# Designing a nanobody against 4-carboxymuconolactone decarboxylase

The target is a bacterial 4-carboxymuconolactone decarboxylase: MDRIEAGRQVLRELMGEAFLEARDATRNDFNAAVQDYADDVCFGTVWSRPGIDRKTRSILNIAMLTALGRPNQLRSHIEGAINNGCTKDELREILLHTAVYAGLPAAVDAFRVAEEILRKKEML

The starting nanobody, numbered sequentially rather than by an antibody scheme: QVQLVESGGGVVQAGGSLRLSCAASGSLRNLIAEAWYRQAPGNVRRLVAAINSRDGSLNYEDSVRGRFTISRDNAENTVSLQMNSLKPEDTAIYYCNVIQRDEDTGRPKSSWGQGTQVTVSS

In silico complex, binder last:
């Protein structure tokens, strides 16, 4: 399996088939390079390394995306983290830790995103 | 829930044409894209053509570019795929696909039709 296909498989397992379908349907000559970069480098290379597990990688992304104010990506990685064994209590601790270093307003927004997902999954 | 019904499939000789139609019922709120996919025996389902709902731009698989045309009829709430210059390699089950943003999660969600068989004989 080449890196792009391996990356697409990782992305499918993290964000779901419909996410890939939306990317494919809206792909054009301008955005093709960033889609390929994500599949090749992000998911096909970095996420595919064995040094830390996917749960840990999702935790890192939750913290960074909270700090960067990226709620759409945050939703996907919270869902991915839960699917890889992150519990409600762990998610609370991750967001509280992030609040200390990223600031309260970002963390409050991230808590709202997490609550939406937890309710949908009947964990709240 | 959106329900999708495909029609227009069949058997045609190489070089011929077919027009597939997809009727959508239900709410098309927060539409991201409308598309046709196909699946040949033993293969994964792959994108054939799509309409981006934000700007109307079209995306085609390289092997069908210039031969297939995707279009939308807003009055009839249908998406069509005009297939010209058909080749045996185009033989597959063709699926209508609608992608919407889920209001609750913000994530994409897909709705699929049952599929319609297209068979192109040599």
């Amino acid at each position: 399996m080449d890196r792009i296909e391996a990356g697409r498989q990782v992305l499918r397992e993290l964000m779901g088939e419909a996410f890939l379908e939306a990317r494919d349907a809206t792909r054009n000559d301008f955005n093709a390079a960033v889609q390929d970069y994500a599949d090749d480098v992000c998911f096909g290379t970095v996420w595919s390394r064995p040094g830390i597990d996917r749960k840990t990688r999702s935790i890192l992304n939750i913290a960074m995306l909270t700090a960067l104010g990226r709620p759409n990506q945050l939703r996907s990685h919270i869902e991915g983290a839960i699917n890889n064994g992150c519990t409600k209590d762990e998610l609370r601790e991750i967001l509280l830790h992030t609040a200390v270093y990223a600031g309260l307003p970002a963390a409050v927004d991230a808590f709202r995103v997490a609550e939406e997902i937890l309710r949908k999954k009947e964990m709240l | 829930q959106v329900q999708l019904v495909e029609s227009g499939g069949g058997v045609v000789q190489a070089g011929g044409s077919l027009r597939l139609s997809c009727a959508a019922s239900g709410s098309l709120r927060n539409l991201i894209a409308e598309a046709w996919y196909r699946q040949a025996p033993g293969n994964v389902r792959r994108l054939v053509a799509a309409i981006n709902s934000r700007d109307g731009s079209l995306n085609y698989e390289d092997s069908v570019r210039g031969r297939f045309t995707i279009s939308r009829d807003n009055a009839e709430n249908t998406v069509s795929l005009q297939m010209n210059s058909l080749k045996p390699e185009d033989t597959a089950i063709y699926y209508c696909n609608v992608i919407q943003r889920d209001e609750d999660t913000g994530r994409p969600k897909s709705s699929w039709g049952q599929g319609t068989q297209v068979t192109v004989s040599s």

All structures and binding outcomes here are computed by a model, not measured in experiments.

## Trial 1: N59G + S110I

The binder's Asn59, in CDR2, hydrogen-bonds to the backbone of target Asp24, and its Ser110, in CDR3, to target Glu21. What happens when N59G + S110I removes both polar side chains?

By the model, the variant is far less likely to bind, so the starting design remains the reference. No reliable pose emerges. Losing the hydrogen bonds is a plausible cause, though the substitutions cannot be judged separately.

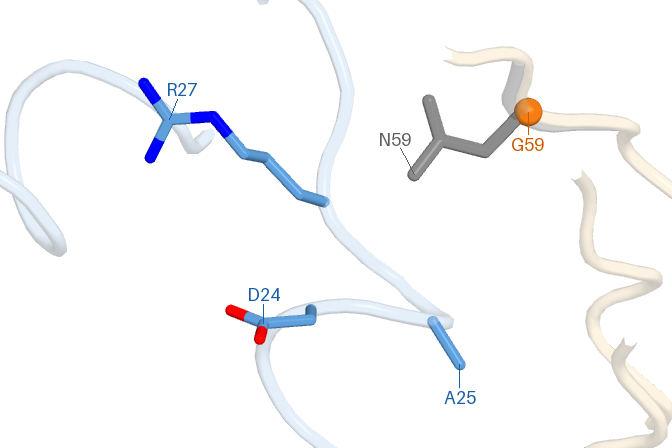
N59G is laid onto the earlier pose near target Asp24, Ala25 and Arg27, with the old side chain gray, the new residue orange and the target's residues blue. Each close-up shows one of several predicted models, with close polar atoms joined by dashes; the discussion ignores those that don't recur across predictions.

## Trial 2: N59Y + P108I

Pro108 in CDR3 rests against Ala18 and Ala22 on a target helix. How does N59Y + P108I fare, with isoleucine there and an aromatic ring replacing the amide that bonds to target Asp24?

Predicted binding becomes much less likely, and the model cannot place the nanobody with confidence. Tyrosine may be too bulky, or the loop may need proline's rigidity.

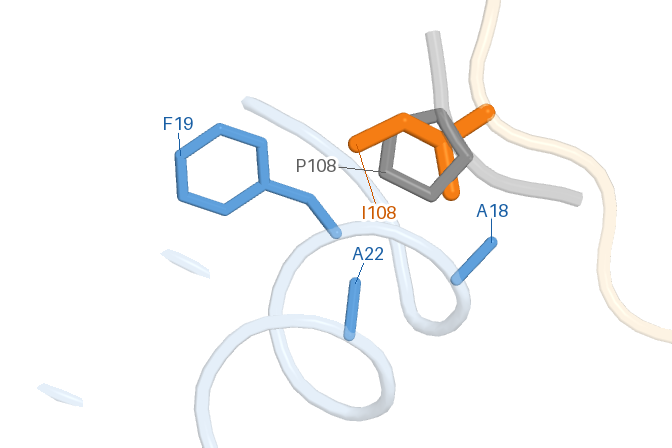
P108I is shown with target Ala18, Phe19 and Ala22.

## Trial 3: N52T + D102Y

Asn52 in CDR2 touches target Thr26, while Asp102 in CDR3 forms a salt bridge with target Lys120. What does N52T + D102Y do?

It leaves the design far less likely to bind in the model, with no dependable pose. Tyrosine cannot keep the salt bridge, which may matter, but the branched threonine could also contribute.

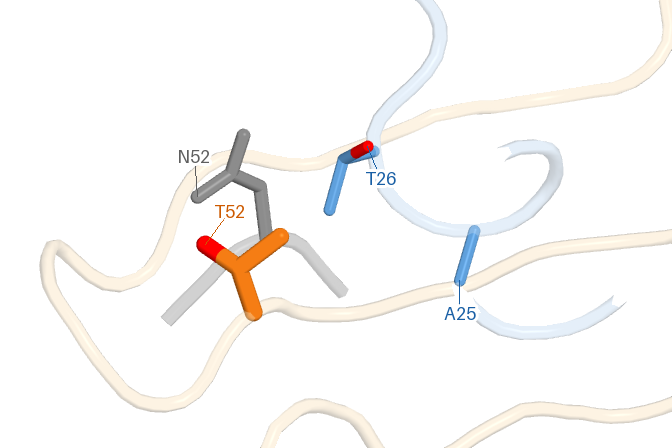
N52T appears beside target Ala25 and Thr26.

## Trial 4: I32F + S110A

Ile32 in CDR1 only grazes target Ala22 and Thr26. What if I32F + S110A enlarges it and also removes the binder hydroxyl that bonds to target Glu21?

The model rates binding as much less likely. Without a trustworthy pose, crowding by the ring and loss of the hydrogen bond are only guesses at the cause.

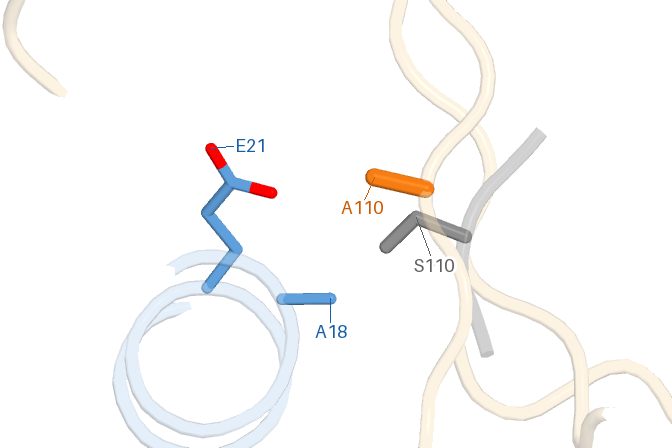
S110A is drawn with target Ala18 and Glu21.

## Trial 5: T105D + R107M

In CDR3, Thr105 touches target Lys120 and bonds through its backbone to target Arg75. Binder Arg107 hydrogen-bonds to the target's Ser76 and Met15 backbone, and forms a salt bridge with its Glu79. Where does the more negative loop of T105D + R107M lead?

This design is more likely to bind, by the model, and becomes the reference. Binder Asp105 keeps the backbone bond, touches target Ile117 and forms a salt bridge with target Lys120, though it sits near the like charge of Glu79. Binder Met107 lies against target Arg75, Ser76 and Glu79. Its flexible, nonpolar chain may suit this helix better than arginine, but the trial isolates neither substitution.

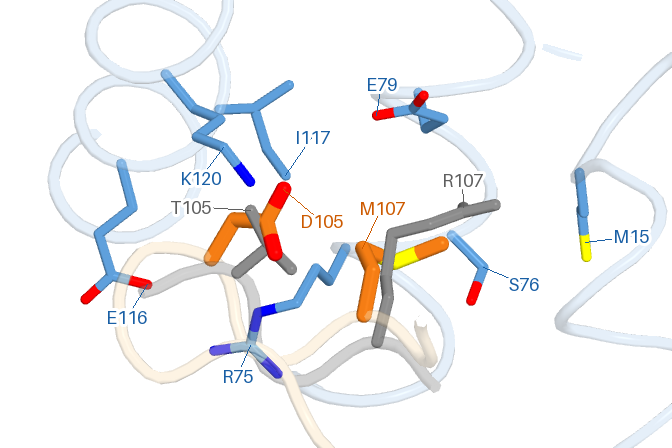
T105D + R107M is shown among target residues including Met15, Arg75, Ser76, Glu79 and Lys120.

## Trial 6: A33P + D105N

Ala33 in CDR1 has little contact with target Ala25, and binder Asp105 pairs with target Lys120. How does the model respond to A33P + D105N?

It finds the variant far less likely to bind and settles on no clear pose. Asparagine gives up the salt bridge, while proline may distort the backbone at the end of CDR1. Their shares in the result are unknown.

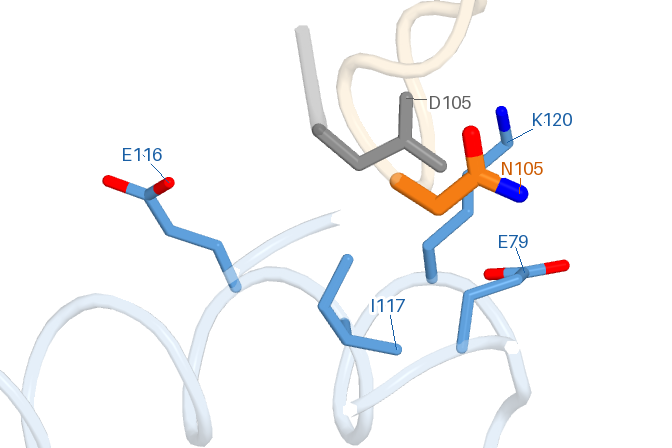
D105N is laid onto the earlier pose near target Glu79, Glu116, Ile117 and Lys120.

## Trial 7: D102W + M107H

Binder Asp102 pairs with target Lys120, and binder Met107 spans target Arg75, Ser76 and Glu79. What comes of putting rings at both sites with D102W + M107H?

The predicted likelihood of binding falls sharply. Binder Trp102 touches target Lys120 without a salt bridge, and binder His107 reaches only target Glu79. The rings seem a poor exchange for a charge pair and methionine's broader packing.

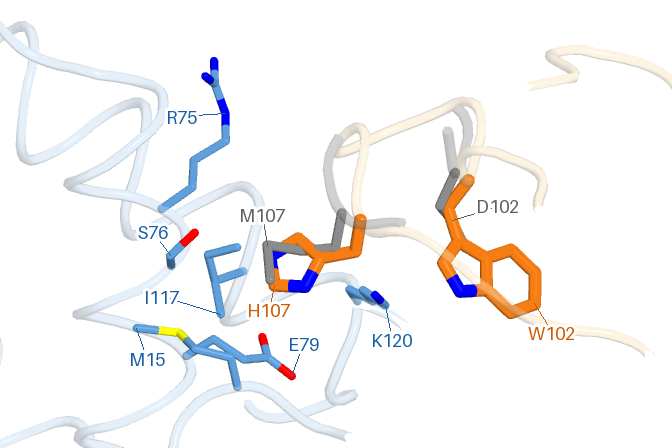
D102W + M107H appears with target residues including Arg75, Ser76, Glu79 and Lys120.

## Trial 8: D104V + G106Y

Two CDR3 residues only brush the target: Asp104 at its Glu116 and Lys120, and Gly106 at its Arg75. What does D104V + G106Y change?

Binding becomes more likely in the model, and this variant is the new reference. Binder Val104 nestles against target Glu116, Ile117 and Lys120, and its backbone bonds to target Arg75. Binder Tyr106 lies on target Asn72 and Arg75, with a backbone bond to target Ser76.

Between them, binder Asp105 loses its bond to target Arg75 and its packing against Lys120, but gains backbone bonds to target Ser76 and contact with Glu79. Together, the substitutions probably seat the loop more snugly, using the nonpolar stretches of the target's long side chains.

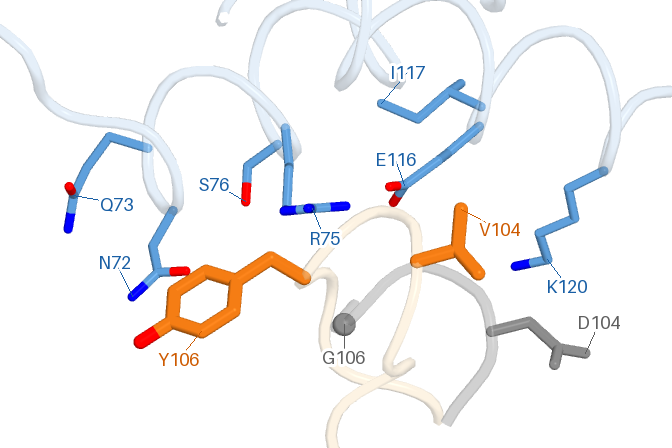
D104V + G106Y is shown with target residues including Asn72, Arg75, Ser76, Glu116, Ile117 and Lys120.

## Trial 9: V104L + P108T

Binder Val104 now meets target Glu116, Ile117 and Lys120, while binder Pro108 covers target Ala18, Phe19 and Ala22. How does V104L + P108T compare?

It is much less likely to bind, by the model, and has no convincing pose. Leucine may overfill valine's space, or the loop may lose a shape that proline holds.

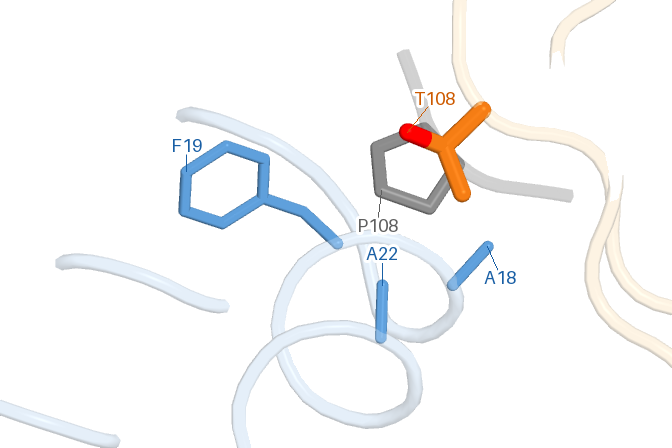
P108T is drawn beside target Ala18, Phe19 and Ala22.

## Trial 10: S110L

Binder Ser110 still hydrogen-bonds to target Glu21. What happens when S110L alone makes this position hydrophobic?

The model judges the variant less likely to bind. Leucine touches target Ala18 and Glu21, but the hydrogen bond is gone and binder Ile99 loses contact with that glutamate. A hydroxyl partner for the carboxylate appears to be worth more than the added packing.

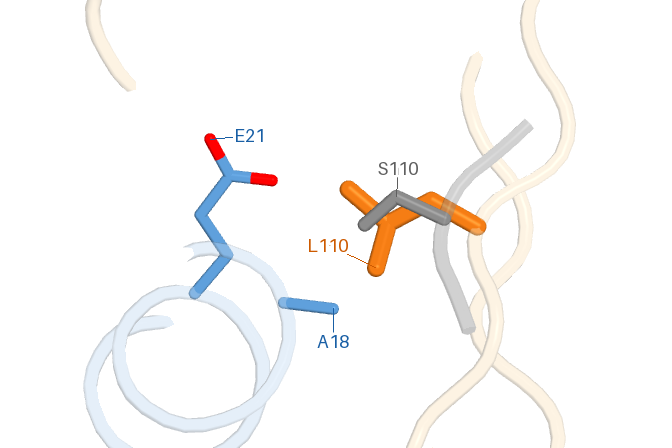
S110L is shown next to target Ala18 and Glu21.

## Trial 11: I99R + K109D

In CDR3, Ile99 rests on target Glu21 and Ala22, and binder Lys109 lies near the like charge of target Lys120. What results when I99R + K109D offers each charged target residue an opposite charge?

Binding is predicted to be far less likely, and no firm pose is found. Arginine may not fit where isoleucine packs, and opposite charges help only if the geometry lets them meet.

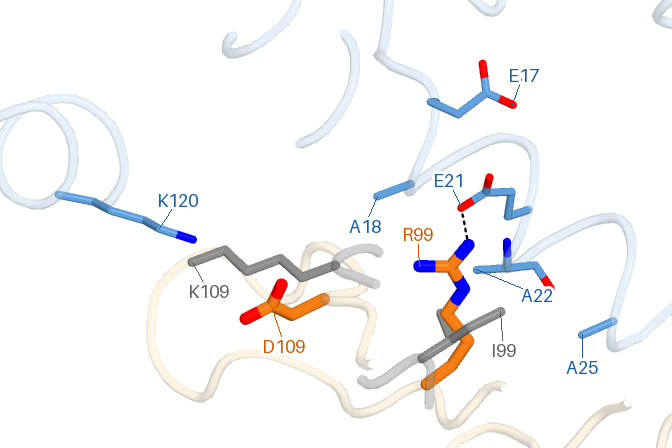
I99R + K109D appears with target residues including Glu21, Ala22 and Lys120.

## Trial 12: A50V + D105A

Ala50 in CDR2 sits against target Ala25. Binder Asp105 bonds through its backbone to target Ser76, touches target Glu79 and pairs with target Lys120. What follows when A50V + D105A enlarges one and trims the other?

The design becomes much less likely to bind in the model, and its placement is uncertain. Valine may crowd a close contact between alanines, or alanine at 105 may offer too little to the target.

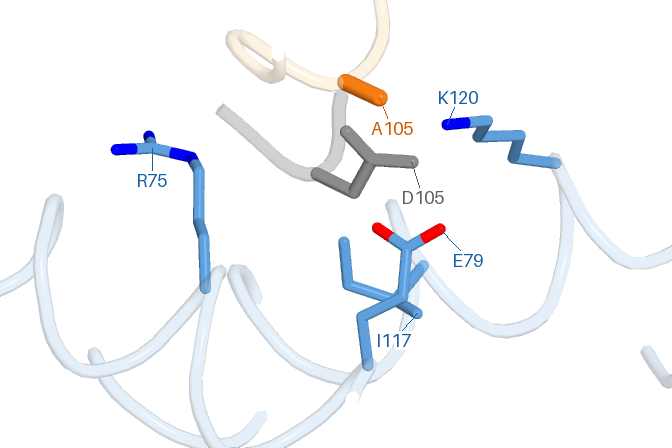
D105A is drawn with target Arg75, Glu79, Ile117 and Lys120.

## Trial 13: D105E

Binder Asp105 lies between the target's Glu79 and Lys120, its backbone bonded to target Ser76. Does it matter if D105E keeps the charge and adds one methylene group?

By the model it matters greatly, making binding far less likely. Glutamate retains both the salt bridge and the nearby like charge, but the backbone bonds to target Ser76 disappear. The longer chain probably displaces the loop.

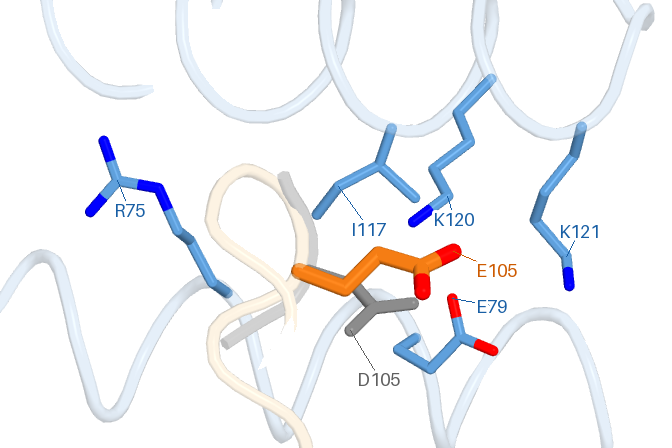
D105E is shown with target Arg75, Glu79, Ile117, Lys120 and Lys121.

## Trial 14: D105T

The same binder aspartate is attracted by target Lys120 and repelled by target Glu79. What if D105T restores the original neutral threonine?

The model finds this design more likely to bind, and it takes over as the reference. Threonine keeps the backbone bonds to target Ser76 and packs against both charged neighbours, while binder Lys109 is no longer close to target Lys120. Relief from repulsion seems to outweigh the lost salt bridge. This hints that R107M drives the gain in trial 5, although the surrounding loop differs there.

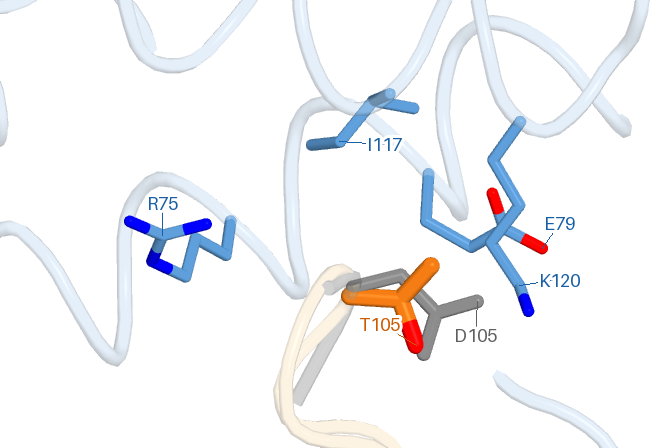
D105T appears among target Arg75, Glu79, Ile117 and Lys120.

## Trial 15: Y106K

Binder Tyr106 lies on target Asn72 and Arg75 and bonds through its backbone to target Ser76. How does the flexible, positive side chain of Y106K do here?

Modelled binding is far less likely. Lysine keeps only the contact with target Arg75, and binder Val104 loses its backbone bond and its packing against target Ile117 and Lys120. The ring may therefore brace the neighbouring loop, and a positive charge beside arginine may be unwelcome.

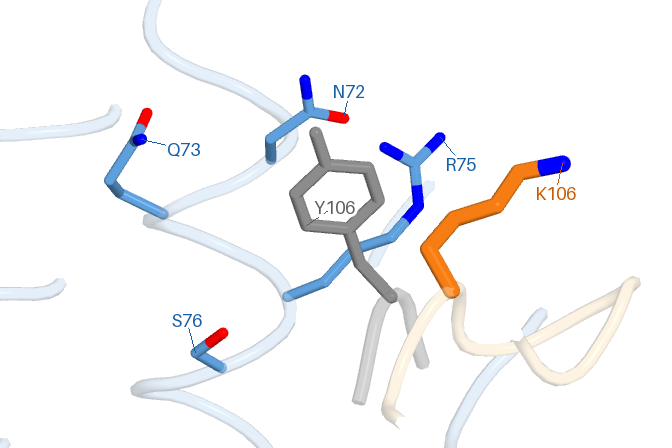
Y106K is drawn with target Asn72, Gln73, Arg75 and Ser76.

## Trial 16: M107Y + P108M

In the reference, binder Met107 touches target Met15, Ser76 and Glu79, and binder Pro108 touches target Ala18, Phe19 and Ala22. What is the effect of the larger residues in M107Y + P108M?

The variant is much less likely to bind, according to the model. Binder Met108 keeps proline's partners, but Tyr107 leaves target Met15 and Ser76 to lie on Glu79 and Lys120. Binder Val104 also loses packing, and binder Thr105 loses its backbone-to-backbone bond with target Ser76. Added bulk or lost rigidity may unseat the loop.

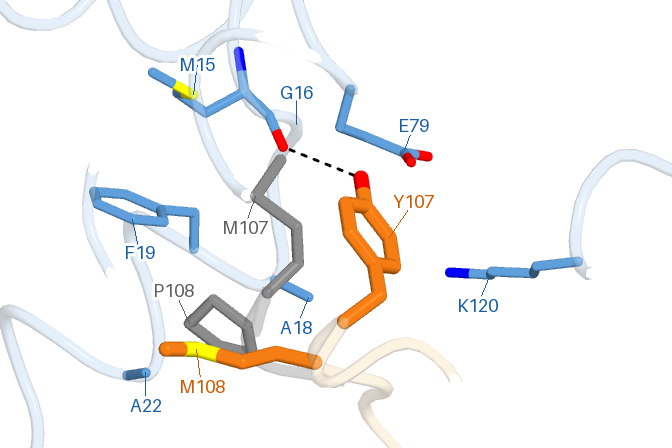
M107Y + P108M is shown with target residues including Met15, Ala18, Phe19, Ala22, Glu79 and Lys120.

## Trial 17: K109R

Binder Lys109 scarcely reaches target Ala18. What does K109R, which preserves its charge, bring?

The predicted likelihood of binding is about the same, and the reference keeps lysine. Arginine makes equally faint contact, which probably explains the indifference.

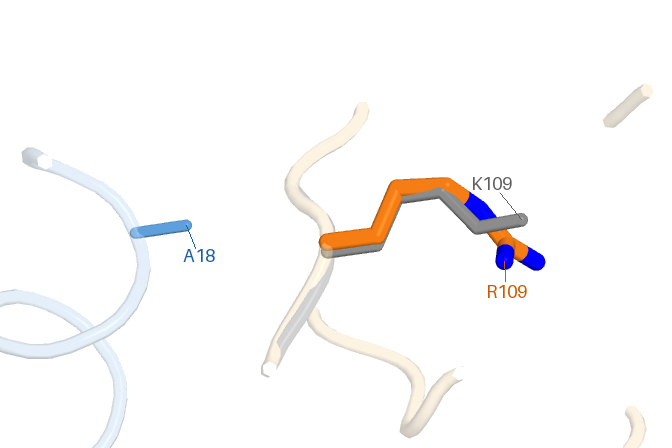
K109R appears near target Ala18.

## Trial 18: L58T

Leu58 in CDR2 has no lasting contact with the target. Does the smaller, polar side chain of L58T make a difference?

By the model, the variant is about as likely to bind as the reference, which stays in place. Threonine also makes no steady contact. Binder Asn59 shifts its hydrogen bond from the backbone of target Asp24 to that of Ala25, apparently an even exchange.

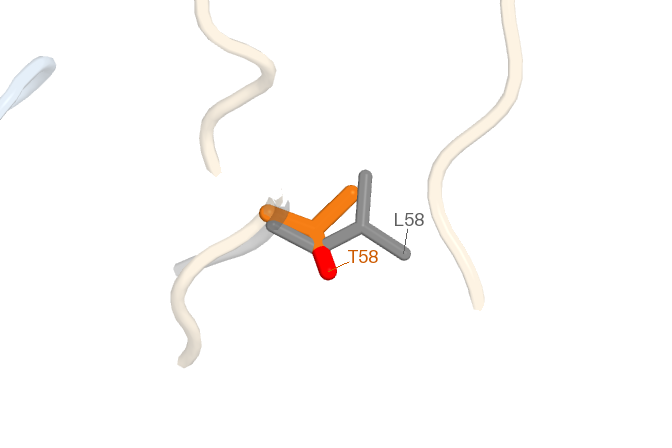
L58T is shown with no target residue close enough to draw.

## The resulting design

The best design is the reference from trial 14, which carries D104V + G106Y + R107M relative to the start. The model rates it far more likely to bind than the starting nanobody and is confident in its interface.

Its sequence is: QVQLVESGGGVVQAGGSLRLSCAASGSLRNLIAEAWYRQAPGNVRRLVAAINSRDGSLNYEDSVRGRFTISRDNAENTVSLQMNSLKPEDTAIYYCNVIQRDEVTYMPKSSWGQGTQVTVSS

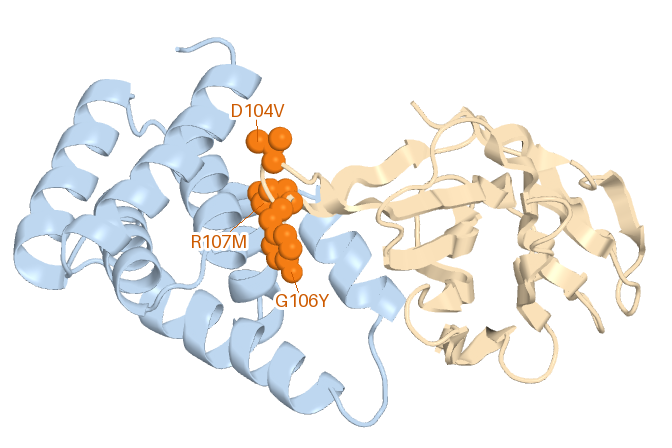
The whole final complex has the target in pale blue, the binder in pale orange and the side chains that differ from the start as orange spheres.

## What this target wants from a binder

The predictions favor a CDR3 whose uncharged residues 104 to 108 pack against the target's helices while the loop backbone bonds to target Arg75 and Ser76. The preferred set is a compact hydrophobic valine at 104, a small neutral threonine at 105, an aromatic tyrosine at 106, a flexible nonpolar methionine at 107 and proline at 108. Single substitutions support the choices at 105 and 106, whereas the others rest on paired changes.

Around this core, the favored design keeps polar links from binder Asp102 to target Lys120, binder Ser110 to target Glu21, and binder Asn59 to the backbone of target Asp24. The binder's Leu47, Ala50, Ile99 and Trp112 add nonpolar packing along target residues 21 to 25.

The predictions argue against an acid at binder position 105 in this loop, especially glutamate, and against lysine at 106 or leucine at 110. Every pair that replaces binder Asn59, Asp102 or Pro108 also fares poorly. More broadly, they suggest avoiding any new contact that costs the loop its backbone hydrogen bonds to target Ser76.